# Design review: a minibinder against the AbiEi antitoxin C-terminal domain-containing protein

The target is the AbiEi antitoxin C-terminal domain-containing protein from a Chloroflexota bacterium.

Target sequence: MEELRARPFTIAEAREAGLERWHLHDAGWRRIGPRTYAWARLDESPALRLGAAWLRLPAVAAFSGLTAAWLRGIDVEPCDPIEATVPKGFGIWARSGLAISRAALAGDDVVMRQTWRATSVPRTLVDLATRVNLTEAVALIDMAMHARLVDFAALNAYATLRVDRVGVANFRRAISHAEPGT

Starting binder sequence: SDEEIQRQAEERAARFLERRFQFDDEMGLKGDSPFSAPTPEERQRHYDENAPFLVERYKYYKRLREEERQQ

A model of the two together, with the target as the first chain:
């Protein structure tokens, strides 16, 4: 019961905790999406919205893009839209506020953050470098390096191994402007 | 003005560092973060150590964006 006050949950999880469906229509709980609920007094936050989105994603999904950057503590907007990636060919319905990309993900491109799968720091930065202008890409890399999430060696190694040519060119250019500090 | 540029850069640096302090607490990464700062004194030390560098980076981003516009 107290566990359900801390995070979003499904109707199935409510039943397992002994909470009946008619309790979920009580003012103490609120619906935050299809078949998903949260304690009514739980504050709105990016973490709450990601938790609700995670309940709607398939097990093979990983948060990606700006959402994954936020999960690493980078100062970006994580939820407009919430971004996730699934393997190529995976069928899933698009939803408002949730952007799904289909892409190949190597095993080391995905890590766990708390209980959620997310793209690794190098993969996240490469993906973003194809979408943002040079200055934003440099700032993202700087923030990640300053926070000790990655270093030049790891970024350069990733650039040689696992990115498409378009993403690699933009990524390498941003690295050349980057400065981690101490 | 140079004063306004400096002030904006200081605001950005402070926001980034505060985000890092809160992130480590919220996400349960205590002890593994270079920004672990459970006391106000540790937060001030981290700010003093990191803000000058971050301020200069935010000023650099402004110059770099201007260069992008002139292309």
């Amino acid at each position: 019961m107290e566990e359900l006050r801390a995070r979003p949950f499904t109707i199935a999880e409510a039943r397992e905790a002994g909470l009946e469906r008619w309790h979920l229509h009580d003012a103490g709980w609120r619906r935050i999406g299809p078949r998903t609920y949260a304690w009514a007094r739980l504050d709105e936050s990016p973490a709450l919205r990601l938790g609700a989105a995670w309940l709607r994603l398939p097990a093979v999904a990983a948060f990606s893009g700006l959402t994954a950057a936020w999960l690493r503590g980078i100062d970006v907007e994580p939820c407009d839209p919430i971004e996730a990636t699934v393997p190529k060919g995976f069928g899933i319905w698009a939803r408002s506020g949730l952007a799904i990309s289909r892409a190949a993900l190597a095993g080391d491109d995905v890590v766990m953050r708390q209980t959620w799968r997310a793209t690794s720091v190098p993969r996240t930065l490469v993906d973003l470098a194809t979408r943002v202008n040079l200055t934003e890409a440099v700032a993202l890399i700087d923030m990640a390096m300053h926070a000790r999430l990655v270093d030049f060696a790891a970024l350069n190694a990733y650039a040689t191994l696992r990115v498409d040519r378009v993403g690699v060119a933009n990524f390498r250019r941003a690295i050349s402007h980057a400065e981690p500090g101490t | 003005s140079d004063e306004e540029i400096q002030r904006q850069a200081e605001e950005r640096a402070a926001r980034f560092l505060e985000r890092r302090f809160q992130f480590d607490d919220e996400m349960g990464l205590k002890g593994d973060s270079p920004f672990s700062a459970p006391t106000p004194e540790e937060r001030q030390r981290h700010y003093d150590e990191n803000a000058p560098f971050l301020v200069e980076r935010y000023k650099y981003y402004k110059r770099l964006r201007e260069e992008e516009r002139q292309q």

All structures and binding outcomes described here are computational predictions, not measurements.

## 1. F23->M + Y61->Q

By the model's reckoning, F23->M + Y61->Q gives a far weaker binder than the starting design, which remains the parent sequence. In the parent, F23 on helix 1 lies against target L71, R72 and G73. Y61 on helix 2 contacts target T135 and A139 and hydrogen-bonds to target D142.

The mutant cannot be placed reliably, so its contacts are unknown. Removing a ring from each helix plausibly costs too much packing, although neither substitution can be singled out.

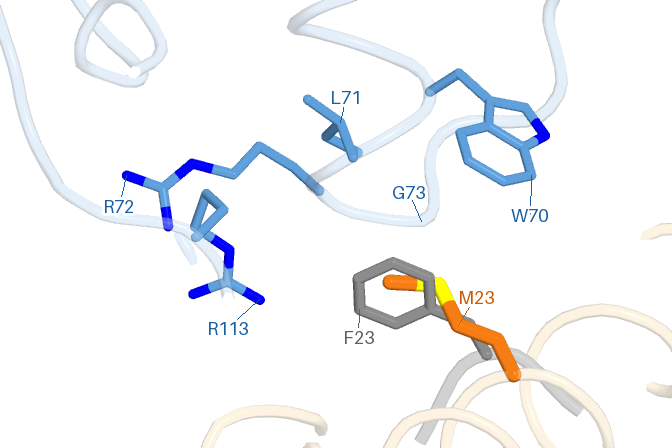
F23->M laid onto the parent's pose, with the old side chain gray, the new one orange and target W70, L71, R72, G73 and R113 blue. Here and below, any dashes link polar atoms that lie close in one sampled model; a bond that most other predictions lack is treated as absent in the text.

## 2. P34->I + F35->Y

Under P34->I + F35->Y, predicted affinity rises sharply. In the binder's loop, P34 touches only target R148, whereas I34 also reaches target H146 and A147. Those were the partners of F35, and Y35 moves to target G73.

Isoleucine offers a branched nonpolar surface and frees the backbone from proline's ring, which may help the binder settle. On helix 1, F16 gains target W70 and I74, and R12 forms a salt bridge with target D75, although R20 loses a hydrogen bond. The mutant becomes the parent sequence, with both substitutions sharing the credit.

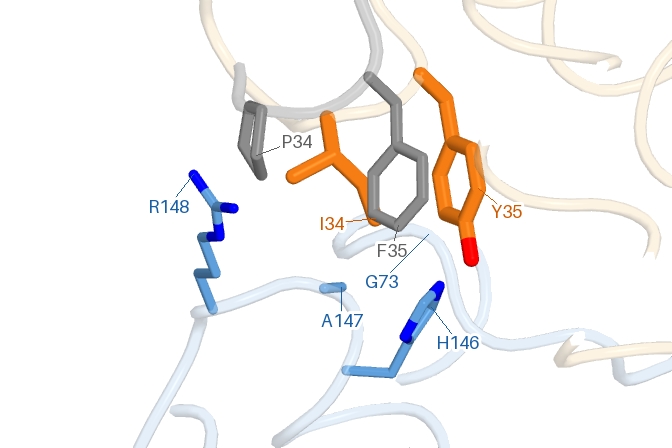
P34->I + F35->Y beside target G73, H146, A147 and R148.

## 3. D24->N + R57->L

Set against the parent sequence, D24->N + R57->L is predicted to bind about equally well. Position 24 on helix 1 has no stable target contact in either form. On helix 2, R57 makes salt bridges with target D142 and E179, while L57 rests against target D142 and M143.

Binder Y61 also picks up target V138, so new packing may offset the lost charge pairs. Neither substitution is kept.

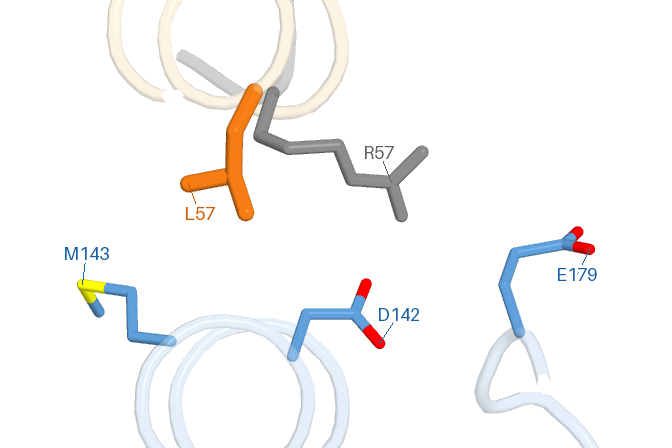
R57->L beside target D142, M143 and E179.

## 4. I34->P + V55->I

With I34->P + V55->I, modelled binding is much worse, and the parent stays. The restored proline gives up the contacts of I34 with target H146, A147 and R148. Position 55 on helix 2 makes no lasting contact before or after.

The binder shifts, separating its F16 from target W70 and its R19 from target E77. The loop substitution is the likelier cause, though an indirect effect of I55 cannot be excluded.

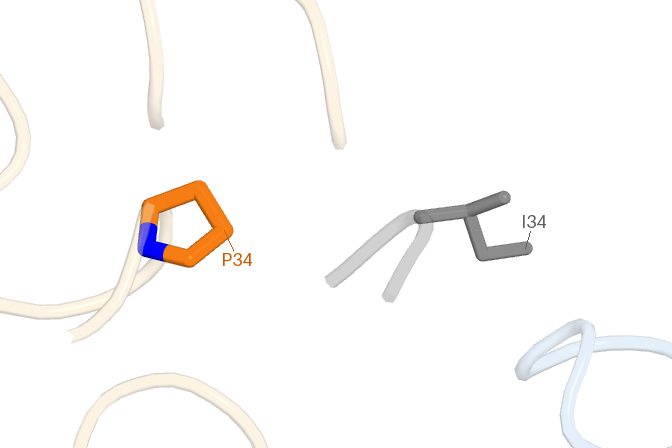
I34->P with the old binder laid onto the new pose and no target residue near enough to draw.

## 5. I34->P + F53->E

The predicted effect of I34->P + F53->E is strongly detrimental, and both are dropped. P34 only grazes target R148. On helix 2, F53 covers target H146, P180 and G181, whereas E53 hydrogen-bonds to target T182 instead.

The pose shifts again, and binder F16 loses target W70 and I74. Two poor mutants sharing P34 cast suspicion on proline, but exchanging a broad ring for a carboxylate may add to the cost.

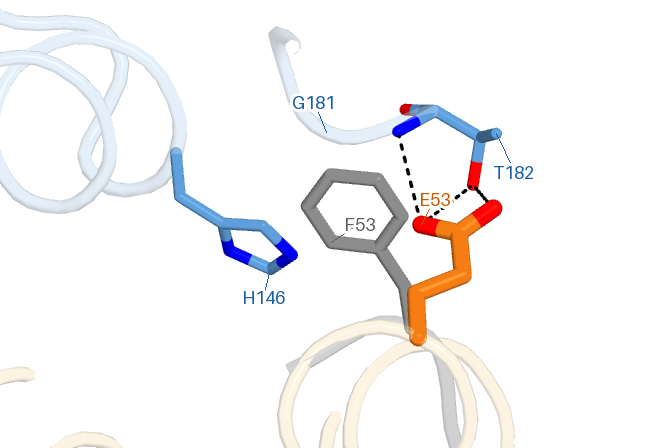
F53->E near target H146, G181 and T182, with the old binder laid onto the new pose.

## 6. R12->S + N50->L

The model rates R12->S + N50->L a stronger binder than the parent sequence. On helix 1, S12 gives up arginine's salt bridge and only brushes target D75. Binder R19 takes over that pairing and adds a hydrogen bond to the backbone of target V76.

On helix 2, binder L50 replaces asparagine's hydrogen bond to target H146 with packing against the same residue. A histidine ring can accommodate a nonpolar neighbour, so the gain may come from this contact, the rearranged R19, or both. The pair is carried forward into the new parent sequence.

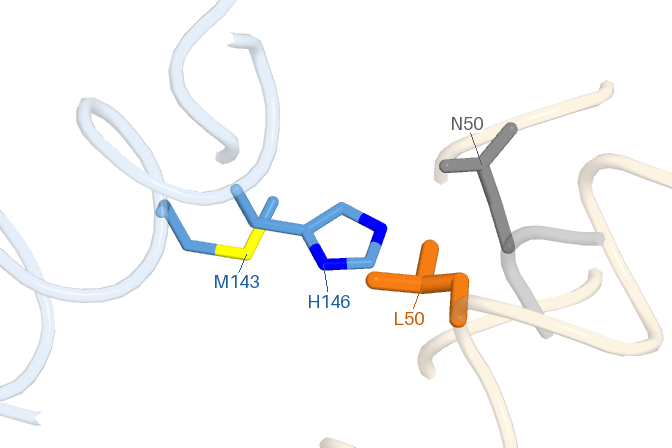
N50->L beside target M143 and H146.

## 7. L29->Q + E49->T

Under L29->Q + E49->T, computed affinity falls steeply, so the parent is retained. Loop residue L29 leans on target Q114, and E49 on helix 2 skims target H146. Neither replacement holds a contact.

Binder F16 also loses target W70, and binder M27 loses target A47. Since E49 is marginal at the interface, a reasonable inference is that nonpolar L29 helps seat the adjoining helix.

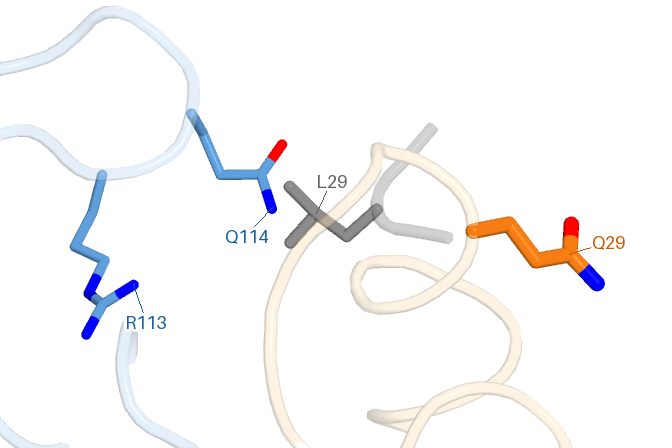
L29->Q beside target R113 and Q114.

## 8. F23->M + L29->F

Compared with the parent sequence, F23->M + L29->F is expected to bind more weakly and is set aside. In the parent, F23 occupies a nonpolar patch formed by target P46, A47, L50, W70 and L71. The narrower, more flexible M23 retains only target W70.

F29 keeps leucine's contact with target Q114 and adds target L71 and R113, but binder F16 and R19 both leave target W70. The wider loop contact apparently cannot make up for the losses along helix 1.

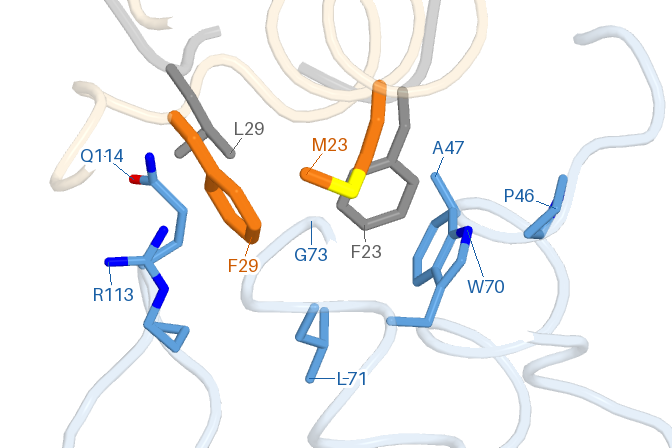
F23->M + L29->F among target P46, A47, W70, L71, G73, R113 and Q114.

## 9. R19->N + R57->Y

With R19->N + R57->Y, predicted binding is far worse, and the parent stands. R19 lies against target W70, pairs with target D75 and E77, and hydrogen-bonds to the target backbone at V76. R57 pairs with target D142 and bonds to the target backbone at H177.

No trustworthy pose emerges for the mutant. Both substitutions remove positive charge opposite acidic residues, and asparagine also lacks arginine's reach. Because mutant 3 tolerates a neutral residue at 57, the loss of R19 or the bulk of tyrosine seems the better explanation.

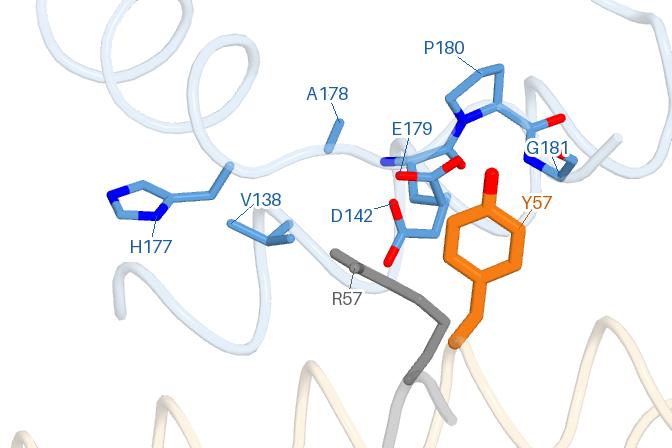
R57->Y laid onto the parent's pose, near target V138, D142 and H177 through G181.

## 10. F16->R + Y60->L

The computed effect of F16->R + Y60->L on binding is unfavorable, and neither is adopted. F16 spans target W70, G73, D75 and M143, whereas R16 concentrates on target D75, forming a salt bridge and a backbone hydrogen bond.

On helix 2, Y60 both touches and hydrogen-bonds to target H177, while L60 scarcely reaches target V138 and H177. Binder L64 and E68 also lose target L134. The added polar contacts seem worth less than what the two aromatic residues supply.

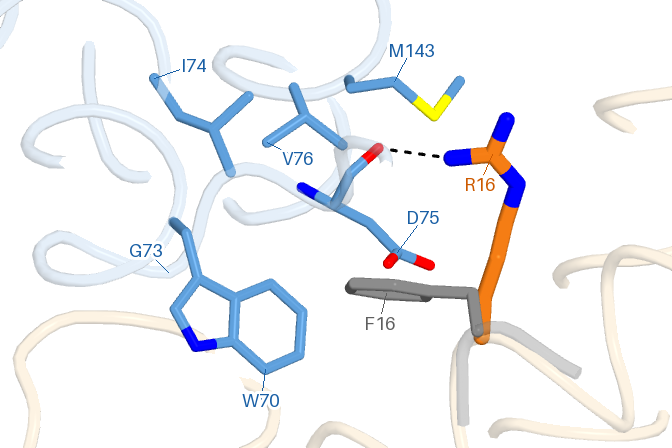
F16->R beside target W70, G73, I74, D75, V76 and M143.

## 11. R57->L + Y60->K

By the model's estimate, R57->L + Y60->K is a weaker binder than the parent sequence, which is kept. L57 still touches target D142 and E179 but loses arginine's polar bonds. K60 trades tyrosine's contacts for an arginine-like role, pairing with both acids and bonding to the backbone of target H177.

Even so, binder F16, L50 and F53 lose target M143, H146 and E179, respectively. Relocating the charge appears to preserve the polar network at the expense of packing.

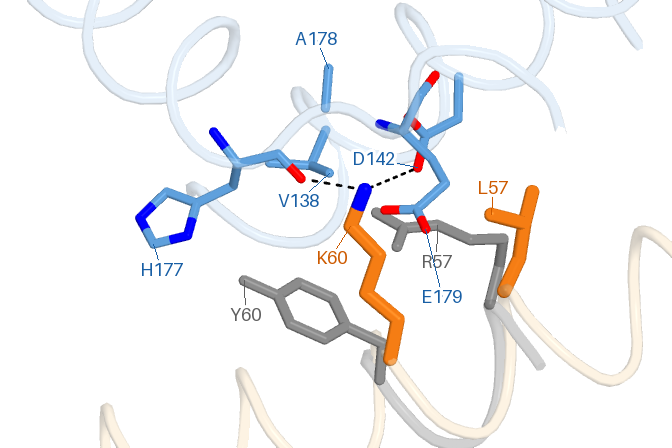
R57->L + Y60->K beside target V138, D142, H177, A178 and E179.

## 12. L50->N + R57->M

Under L50->N + R57->M, predicted affinity drops a long way, and the mutant is discarded. The substitutions remove the leucine against target H146 and the arginine bonded to target D142 and H177. The resulting pose is too uncertain to read.

Earlier designs dock with N50, and mutant 3 does so without R57 as well, so the lost contacts do not fully explain a drop this large.

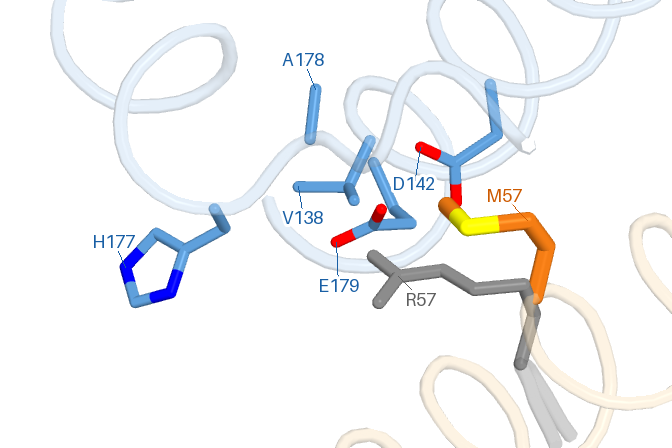
R57->M laid onto the parent's pose, near target V138, D142, H177, A178 and E179.

## 13. S12->D + R15->K

The S12->D + R15->K mutant and the parent sequence bind about equally in the model. D12, like serine, makes only glancing contact with target D75, perhaps too little for the like charges to matter. Neither arginine nor lysine at position 15 engages the target consistently. These helix 1 positions appear tolerant, and the parent is unchanged.

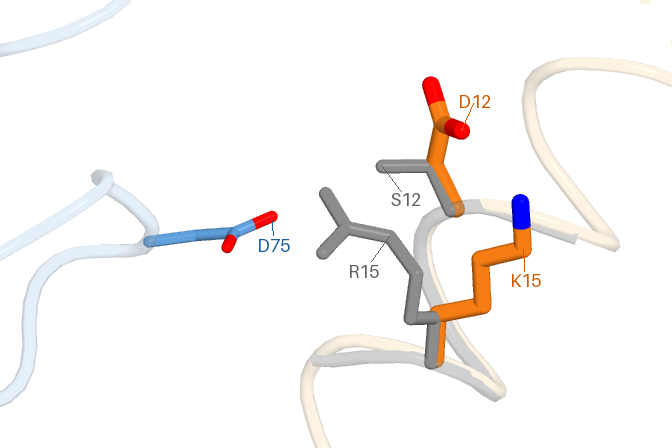
S12->D + R15->K near target D75.

## 14. F23->Y + E26->A

With F23->Y + E26->A, binding is predicted to be worse, so neither is retained. Y23 keeps target W70 and L71 but loses target P46, A47 and L50, possibly because its hydroxyl suits that nonpolar patch poorly.

Further along helix 1, E26 hydrogen-bonds to target S45 and rests on target A47. Alanine cannot form that bond and hardly reaches A47. Binder F16 and R19 also lose target W70, and either substitution could contribute.

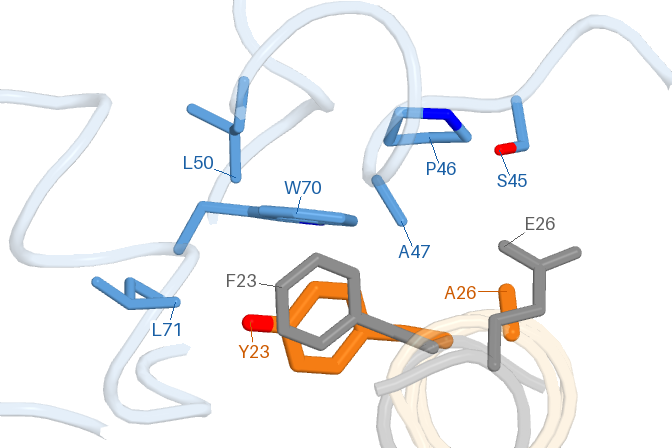
F23->Y + E26->A beside target S45, P46, A47, L50, W70 and L71.

## 15. R19->E + F53->K

The modelled effect of R19->E + F53->K on binding is severely detrimental, leaving the parent in place. E19 holds none of arginine's contacts with target W70, D75, V76 and E77, probably because the two acids repel it.

K53 likewise loses the contacts of phenylalanine with target D142, H146, E179 and G181. It finds no salt bridge despite the nearby acids, suggesting that this site prefers a flat ring to a charge. Each substitution's share of the loss is unresolved.

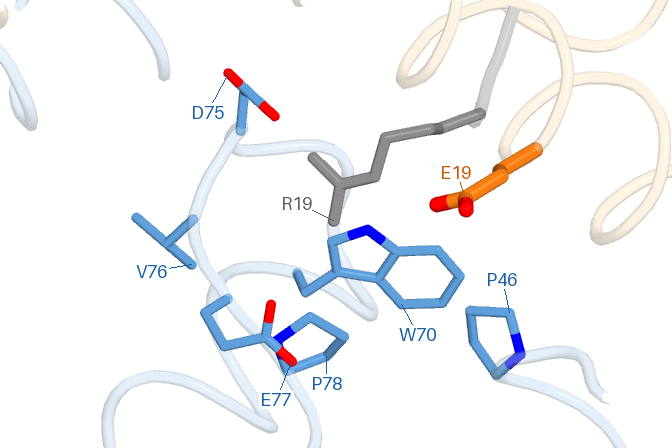
R19->E near target P46, W70, D75, V76, E77 and P78.

## The resulting design and the target's preferences

The best design is mutant 6, which carries R12->S + P34->I + F35->Y + N50->L and is predicted to bind far better than the starting design.

Final sequence: SDEEIQRQAEESAARFLERRFQFDDEMGLKGDSIYSAPTPEERQRHYDELAPFLVERYKYYKRLREEERQQ

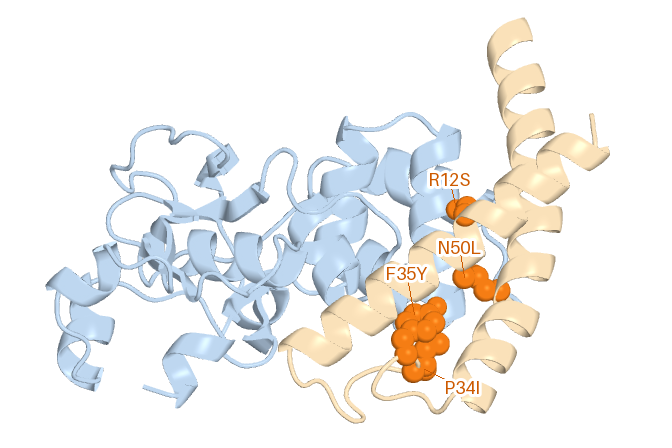
The final complex, with the target pale blue, the binder pale orange and side chains that differ from the start shown as orange spheres.

Because substitutions come in pairs, preferences at single positions are inferences. On binder helix 1, the predictions favor phenylalanines at 16 and 23 around target W70, arginine at 19 facing target D75 and E77, and possibly a hydrogen-bonding glutamate at 26. In the loop, they favor nonpolar L29 against target Q114, and I34 together with Y35 near target A147.

On helix 2, they favor leucine at 50 and phenylalanine at 53 against target H146, with tyrosines at 60 and 61 bonding to target H177 and D142, respectively. Arginine at 57 complements target D142, although leucine is tolerated in one background. Binder L64, R65 and E68 extend the interface over target L134 and T135 but remain untested.

Binder positions 12, 15 and 24 look the most forgiving. The predictions argue against proline at 34, a polar residue at 29, removing or reversing the charge at 19, and adding a hydroxyl at 23. They also disfavor trading the aromatic rings on either helix for smaller or charged side chains, even when new hydrogen bonds or salt bridges appear.